The target was the antitoxin SocA-like Panacea domain-containing protein from Campylobacterales.

Target sequence: MEAMEIAKYFLFLARNREAGNTISNLKIQKMLYYAQGYSLCLFEKPLFSDRIEAWKHGPVVKTIYKQFKKYGLDSISFDELSNFNTDSIANNKEIQELLVFIFNKYGSMSA

Starting nanobody, numbered sequentially rather than by an antibody scheme: DVQLVESGGGLVQPGGSLRLSCAASESISGIKLLAWYRQGPGEQRELVAVITSRGSAVYADSVKGRFTISRDNAKNMVYLLMSNLRPEDTAVYYCNRLDGRPWGQGTQVTVSS

The two are predicted to dock like this:
């Protein structure tokens, strides 16, 4: 699975949360890091193939950083979800359950 | 929504053992990730253990080596075998899906001399 698909799923969950929840590039990166770690422990395989790099301010998936760096520290626009299809994640219940857990646990944490 | 009912809690001395049970109202064979959580006095609910449909398990560092999560899909049961219990394990224990809703009443475990 690609990291961008997972990242957009987190953004999708944020859009659907009450009170207009918002999510930044930095928070997406942290949630990707945790999701990958849980997948390696629970499923003995990576959730996504993209590398997580160790940057000065924390773990980073480069392709996700490049896509969302235009927002700086601000919330990522939900326009990034244009034509995003949730079916591959929704049809994989194991992954969906993990991502919802990660989002609920870490989505309100400061980056 | 599947309903999950916890039982098996009680008062136990430090170093003792308990086995918690969680009975589901319907089949759990389609639920991929099942978990035990706990909430101590004045604390937030925390994850204790997770088990996959294939039986792989992950534990919180505080309970690793002392607790064992298991599931029996045929009986629609989830278990938590707790050994070498400590006073800090005192909490209400909850069984749920990892993505978690709704919560049951839980079962109280009290570790005290």
């Amino acid at each position: 699975m690609e990291a961008m698909e997972i990242a957009k799923y987190f953004l999708f969950l944020a859009r659907n949360r009450e009170a207009g929840n918002t999510i930044s590039n930095l928070k997406i990166q942290k949630m990707l890091y945790y999701a990958q770690g849980y997948s390696l422990c629970l499923f003995e395989k990576p959730l996504f193939s993209d590398r997580i790099e160790a940057w000065k301010h924390g773990p980073v998936v480069k392709t996700i950083y490049k896509q969302f760096k235009k927002y700086g520290l601000d919330s990522i626009s939900f326009d990034e979800l244009s034509n995003f299809n949730t079916d591959s994640i929704a049809n994989n219940k194991e992954i969906q359950e993990l991502l919802v857990f990660i989002f609920n646990k870490y989505g309100s944490m400061s980056a | 929504d599947v309903q999950l009912v916890e039982s098996g809690g009680g008062l136990v001395q430090p170093g003792g053992s308990l086995r918690l049970s969680c009975a589901a109202s319907e089949s759990i064979s389609g639920i991929k990730l099942l978990a035990w959580y706990r909430q101590g006095p004045g604390e937030q609910r925390e994850l204790v253990a997770v088990i996959t449909s294939r039986g792989s398990a992950v534990y919180a560092d505080s309970v690793k080596g002392r607790f064992t999560i298991s599931r029996d899909n045929a009986k629609n049961m989830v278990y938590l075998l707790m050994s070498n219990l400590r006073p800090e394990d005192t909490a209400v224990y909850y069984c749920n899906r990892l993505d978690g809703r709704p919560w049951g009443q839980g079962t109280q475990v009290t570790v005290s001399s």

All structures and changes in binding described here were computational predictions, not measurements.

## Variant 1: Leu98→Ile

Leu98, in the binder's CDR3, packed against target Phe101 and was replaced by Ile. Predicted binding was unchanged, and the starting design remained the parent. Ile98 kept the Phe101 contact and also reached target Glu97, while binder Asp99 came close to that like-charged residue. Either aliphatic side chain appeared to suit the aromatic ring.

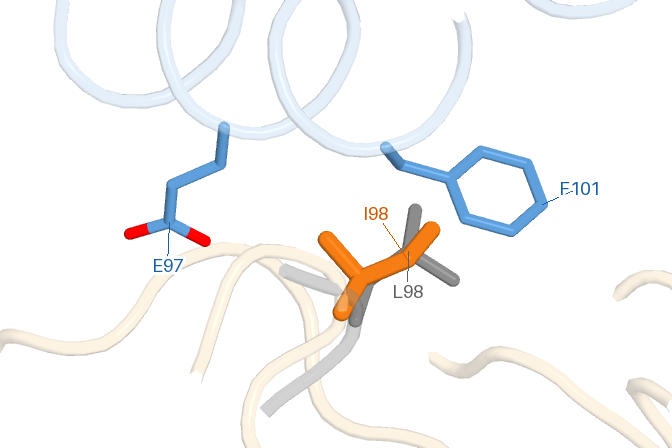
Leu98→Ile beside target Glu97 and Phe101, with the old side chain in gray, the new one in orange and target residues in blue. In every panel, a dashed line is a polar contact in that particular model; a bond that most other predictions lack is treated as absent in the text.

## Variant 2: Leu33→Trp and Thr52→Pro

In CDR1, Leu33 lay against target Phe43, Glu97 and Leu98, with a backbone hydrogen bond to Glu97; in CDR2, Thr52 touched target Leu42 and Phe43. Substituting Trp and Pro, respectively, was predicted to impair binding. No reliable pose emerged, so the bulk of Trp and the backbone constraint of Pro both remained possible causes.

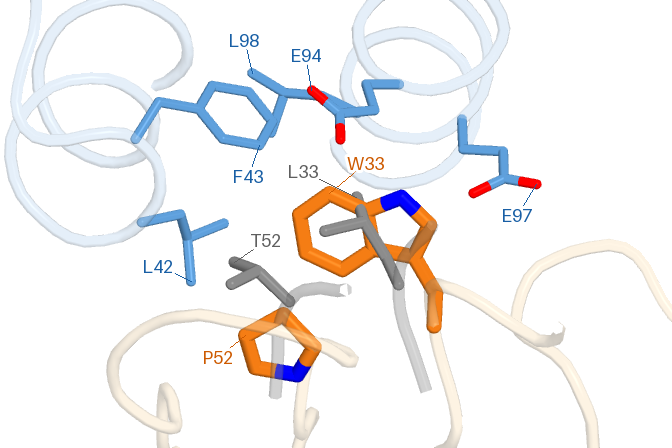
Leu33→Trp and Thr52→Pro with target Leu42, Phe43, Glu94, Glu97 and Leu98.

## Variant 3: Lys32→Gln and Leu33→Asn

Lys32→Gln altered a CDR1 residue resting on target Lys93, Glu94 and Glu97, and Leu33→Asn altered its neighbor at target Phe43, Glu97 and Leu98. The variant ranked lower and could not be placed with confidence. A polar amide may have been a poor partner for Phe43 and Leu98, although the two substitutions were not separated.

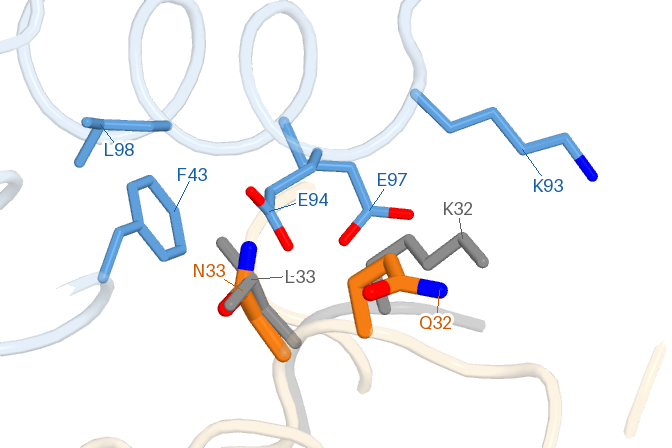
Lys32→Gln and Leu33→Asn near target Phe43, Lys93, Glu94, Glu97 and Leu98.

## Variant 4: Ala57→Thr

Ala57 in CDR2, which had no persistent contact with the target, became Thr. The substitution was predicted to be neutral and was not retained. Thr57 likewise stayed clear of the target, which probably explained the tolerance. Elsewhere, binder Arg101 approached the like-charged target Arg17.

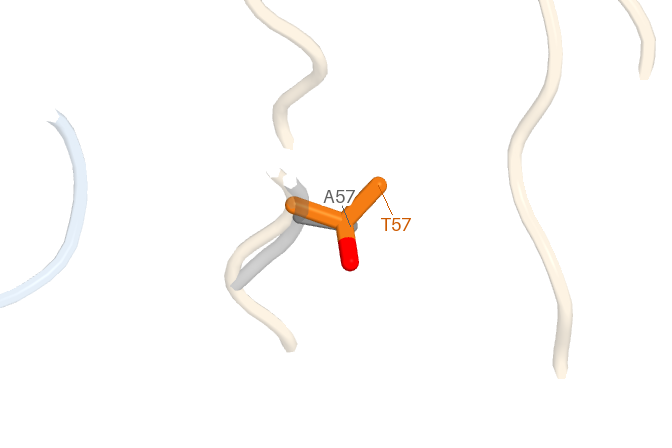
Ala57→Thr, with no target residue near enough to be drawn.

## Variant 5: Arg54→Ile

Arg54→Ile replaced a CDR2 residue that formed a salt bridge with target Glu94. Predicted binding was reduced. The variant's pose was uncertain, but Ile cannot pair with a carboxylate, making loss of the salt bridge the likely reason.

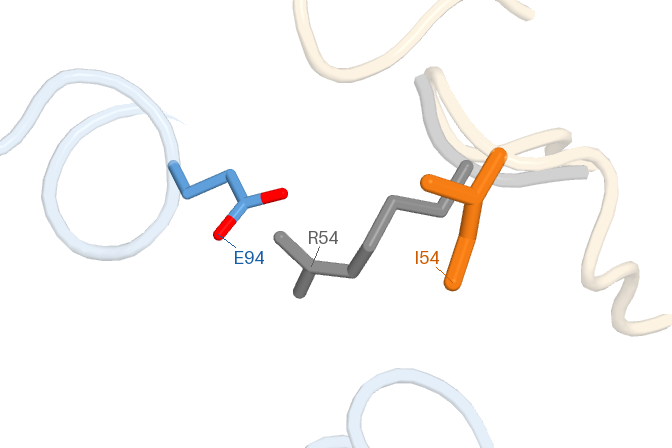
Arg54→Ile beside target Glu94.

## Variant 6: Lys32→Asn

Lys32, lying against target Lys93, Glu94 and Glu97, was changed to Asn. This was predicted to improve binding, and the variant became the parent. Asn32 retained the packing on both glutamates, left Lys93 and formed a hydrogen bond to Glu97; framework Leu47 also gained contact with target Phe101. The short amide plausibly offered Glu97 a well-placed donor while removing a positive charge from beside Lys93.

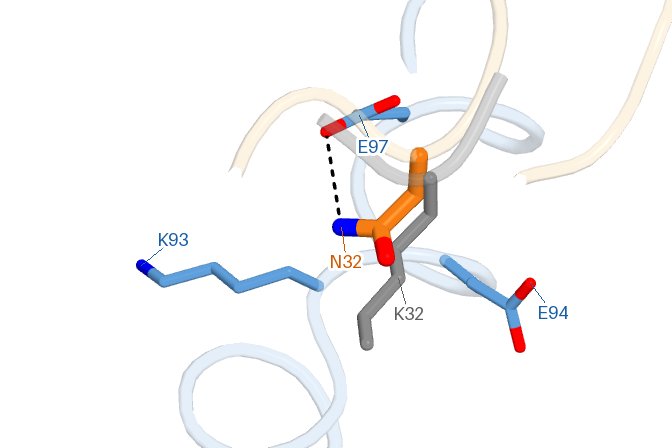
Lys32→Asn with target Lys93, Glu94 and Glu97.

## Variant 7: Leu98→Phe and Asp99→Val

In CDR3, Leu98 contacted target Phe101, and Asp99 contacted target Glu97 and Val100. Changing them to Phe and Val, respectively, was predicted to be deleterious. Without a dependable pose, the loss could not be traced to either the larger ring or the removal of the charge.

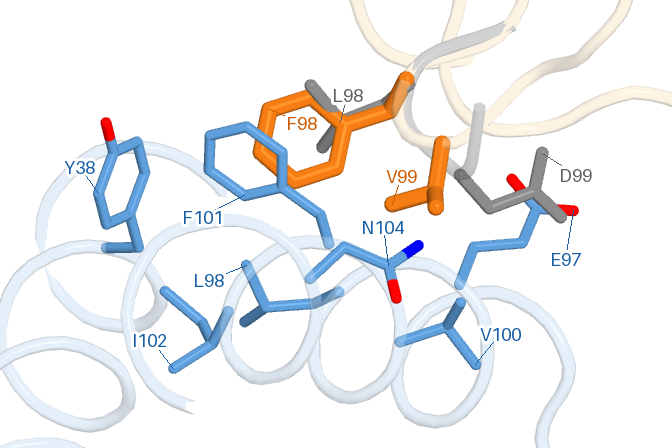
Leu98→Phe and Asp99→Val laid onto the parent's pose, with target residues including Glu97, Leu98, Val100, Phe101 and Asn104.

## Variant 8: Leu98→Phe

Leu98→Phe was next made alone, at the contact with target Phe101. The variant ranked lower, again without a well-defined pose. This substitution was thus sufficient to impair predicted binding. Since Ile had been tolerated, the site seemed to accommodate a branched aliphatic group better than a larger, rigid ring.

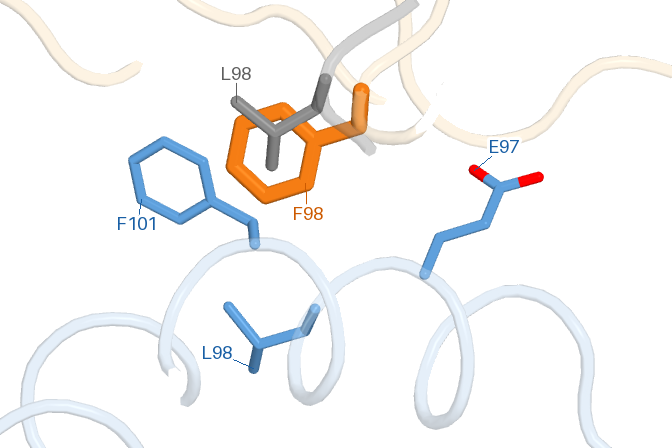
Leu98→Phe near target Glu97, Leu98 and Phe101.

## Variant 9: Asn32→His and Ser56→Glu

Asn32→His replaced the residue that packed on target Glu94 and Glu97 and hydrogen-bonded to the latter, while Ser56→Glu changed a CDR2 residue that only grazed target Leu42. Predicted binding was unchanged, and the parent was kept. His32 touched Lys93 and both glutamates, bonding to Glu97 through side chain and backbone, whereas Glu56 remained peripheral. Binder Leu47 lost target Phe101, and Thr52 lost target Leu42. His apparently could stand in as a donor here.

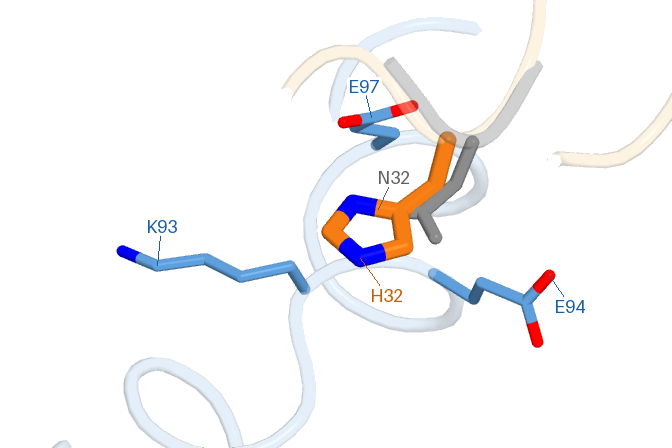
Asn32→His with target Lys93, Glu94 and Glu97.

## Variant 10: Leu33→His

His was introduced in place of Leu33, which packed on target Phe43, Glu97 and Leu98. Predicted binding was greatly reduced, and the model found no convincing arrangement of the complex. The polar imidazole was probably ill suited to the nonpolar surface of Phe43 and Leu98, consistent with the earlier variant containing Asn33.

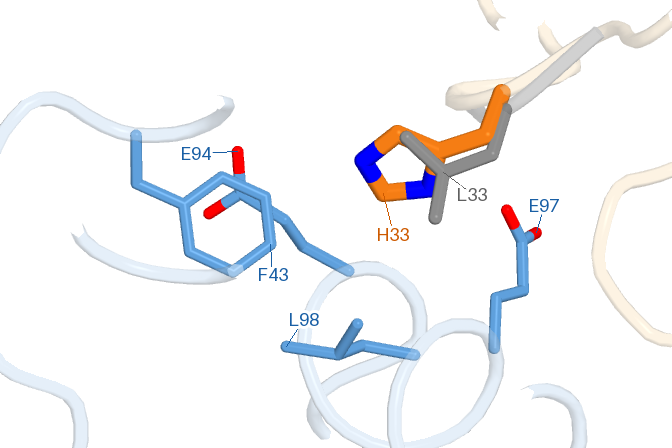
Leu33→His among target Phe43, Glu94, Glu97 and Leu98.

## Variant 11: Val50→Glu and Leu98→Tyr

Val50→Glu changed a CDR2 contact with target Leu42, and Leu98→Tyr changed the CDR3 contact with target Phe101. The pair ranked far lower and yielded no trustworthy pose. Placing a charge against Leu42 may have been costly, and Tyr shared the bulk of Phe at position 98, but their contributions were unresolved.

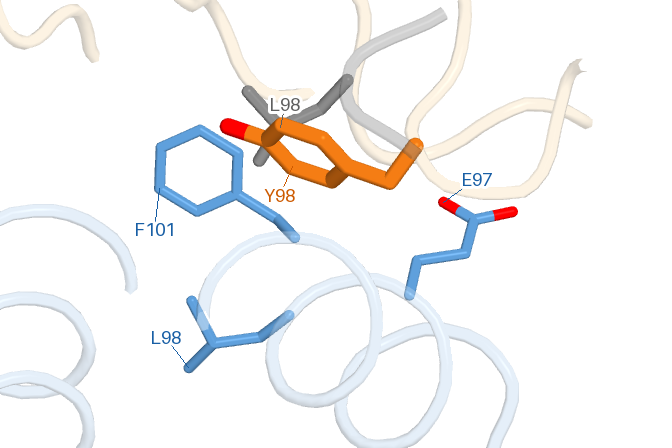
Leu98→Tyr near target Glu97, Leu98 and Phe101.

## Variant 12: Thr52→Asn and Ser56→Asn

Thr52, against target Leu42 and Phe43, and Ser56, at the fringe of Leu42, were both replaced by Asn. Predicted binding was improved, and both substitutions were carried forward in the new parent.

Each Asn hydrogen-bonded to the backbone of target Leu42. Asn52 also bonded to target Glu94, while Asn56 packed on Leu42 and the loop residue Glu44 and bonded to Glu44. Binder Leu33 gained target Glu94 but lost its backbone bond to Glu97, Val58 reached target Tyr38, and Asp99 shifted from target Glu97 and Val100 to Phe101. The amides probably satisfied exposed polar groups at the end of the Leu42 helix, though neither could be credited alone.

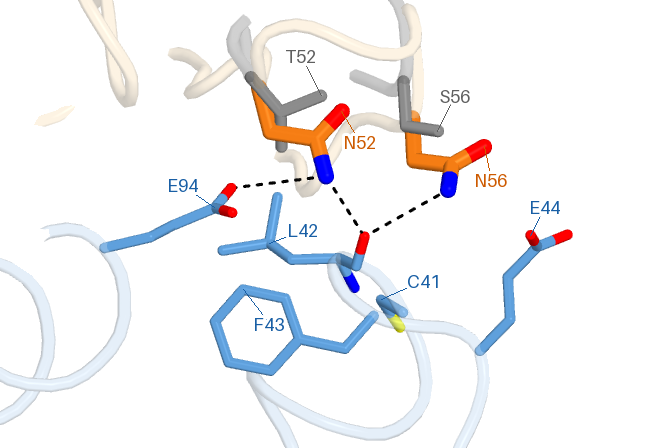
Thr52→Asn and Ser56→Asn with target Cys41, Leu42, Phe43, Glu44 and Glu94.

## Variant 13: Asn32→Arg and Asn52→Ser

Asn32→Arg replaced the hydrogen-bond partner of target Glu97, and Asn52→Ser replaced a partner of target Glu94 and the Leu42 backbone. Together they were predicted to impair binding severely. Arg32 formed a salt bridge with Glu94 but left Glu97, and Ser52 merely packed on Leu42. Binder Leu33 gained target Phe43 while losing Glu94, Glu97 and Leu98. The new charge pair apparently did not compensate for the lost hydrogen bonds and packing.

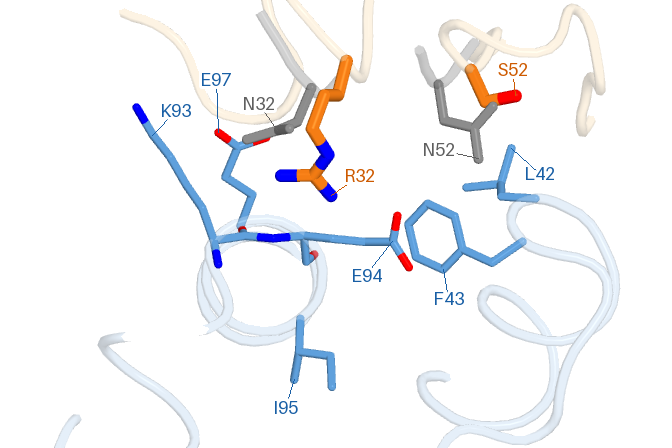
Asn32→Arg and Asn52→Ser near target residues including Leu42, Phe43, Glu94 and Glu97.

## Variant 14: Asn32→Asp and Asn56→Met

Asn32, bonded to target Glu97, became Asp, and Asn56, bonded to target Glu44 and the Leu42 backbone, became Met. The combination was predicted to be strongly deleterious, and its binding mode was undetermined. Asp would be expected to repel target Glu94 and Glu97, and Met could not reproduce the amide's hydrogen bonds; either might have contributed.

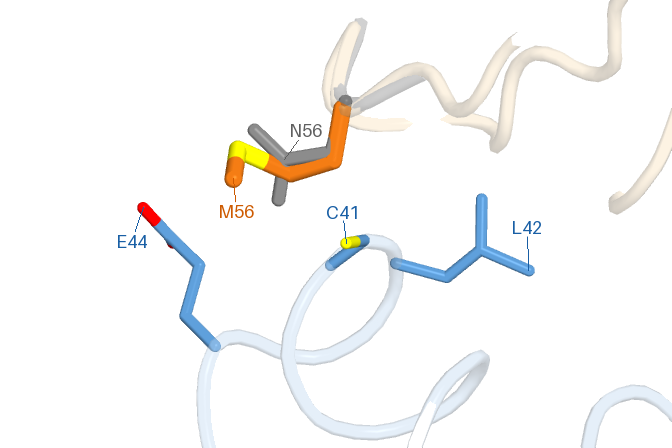
Asn56→Met laid onto the parent's pose, with target Cys41, Leu42 and Glu44.

## Variant 15: Asn32→His and Asn52→Ile

Asn32→His, at target Glu94 and Glu97, was combined with Asn52→Ile, at Glu94 and the Leu42 backbone. This variant ranked lower. His32 packed on target Lys93 and both glutamates without a hydrogen bond, and Ile52 made only packing contacts, with target Leu42 and Phe43. Binder Leu33 regained its backbone bond to Glu97, but contacts with target Leu98, Glu44 and Tyr38 were lost from Leu33, Asn56 and Val58, respectively. The earlier tolerance of His32 pointed toward Ile52, although the parent had since changed.

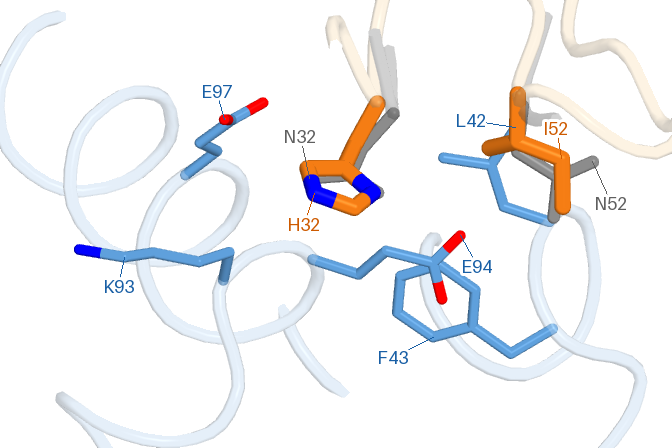
Asn32→His and Asn52→Ile with target Leu42, Phe43, Lys93, Glu94 and Glu97.

## Variant 16: Val58→Ala and Asp99→Ala

Val58 in CDR2 packed on target Tyr38, Cys41 and Leu42, while Asp99 touched target Phe101 and hydrogen-bonded to Asn104. Truncating both to Ala was predicted to be neutral, leaving the parent in place. Ala58 kept the same partners, whereas Ala99 only brushed target Glu97 and Val100. Binder Asn32 lost its bond to Glu97, and Leu33 its packing there. New contacts from binder Tyr37, Val50 and Leu98 to target Phe101, Tyr38 and Leu98, respectively, may have offset these losses.

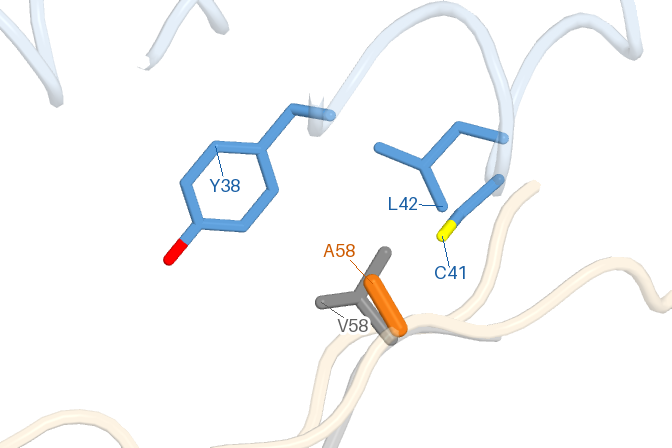
Val58→Ala beside target Tyr38, Cys41 and Leu42.

## Variant 17: Ala57→Thr

Ala57→Thr was repeated in the current parent, where Ala57 lightly touched target Cys41 and Leu42. Predicted binding was unchanged, and Ala was kept. Thr57 made the same marginal contacts, suggesting that this position contributed little.

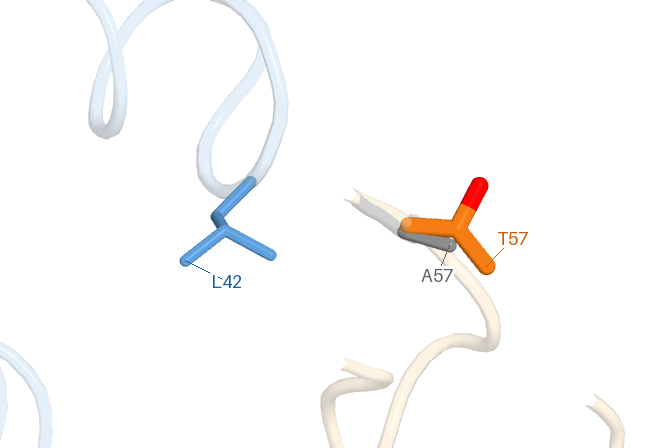
Ala57→Thr near target Leu42.

## Variant 18: Leu33→Phe

Leu33, now packed on target Glu94, Glu97 and Leu98, was replaced by Phe. The variant ranked higher and became the parent. Phe33 preserved those contacts and extended to target Leu42 and Phe43, although binder Asn52 lost its hydrogen bond to Glu94. The nonpolar ring probably bridged the hydrophobic surfaces of the two helices, without the polarity of His or Asn or the greater bulk of Trp.

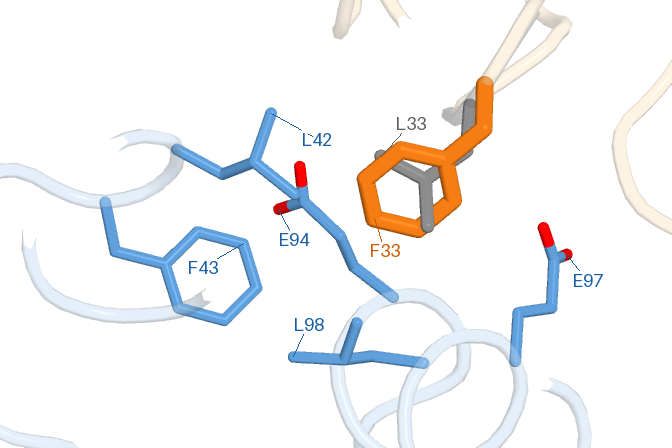
Leu33→Phe among target Leu42, Phe43, Glu94, Glu97 and Leu98.

## The resulting design and the target's preferences

The best design carried Lys32→Asn, Leu33→Phe, Thr52→Asn and Ser56→Asn. It ranked far higher than the starting nanobody, and its interface was predicted with moderate confidence.

Final sequence: DVQLVESGGGLVQPGGSLRLSCAASESISGINFLAWYRQGPGEQRELVAVINSRGNAVYADSVKGRFTISRDNAKNMVYLLMSNLRPEDTAVYYCNRLDGRPWGQGTQVTVSS

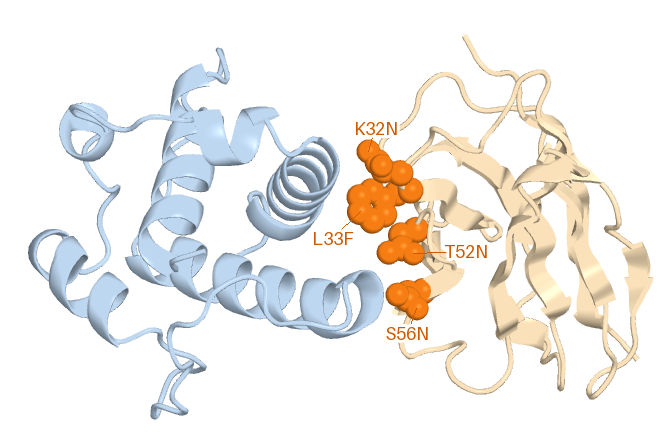
The final complex, with the target in pale blue, the binder in pale orange and side chains differing from the start as orange spheres.

The predictions favored a hydrophobic center bordered by hydrogen-bond donors. Phe was preferred at binder position 33, against target Leu42, Phe43 and Leu98. Target Phe101 was best met by aliphatic Leu or Ile at position 98, with Leu47 and Asp99 alongside. At the border, the model favored Asn32 for target Glu97, Arg54 for target Glu94, and the Asn52 and Asn56 pair for the target's Leu42 backbone and Glu44. Position 57 tolerated Thr, and positions 58 and 99 jointly tolerated Ala.

The clearest choices to avoid, each predicted to impair binding on its own, were His33, Phe98 and the replacement of Arg54 by Ile. Combinations that introduced Arg or Asp at position 32, placed Glu at position 50, or removed the amides from positions 52 or 56 were also disfavored, although the individual substitutions in them were not isolated.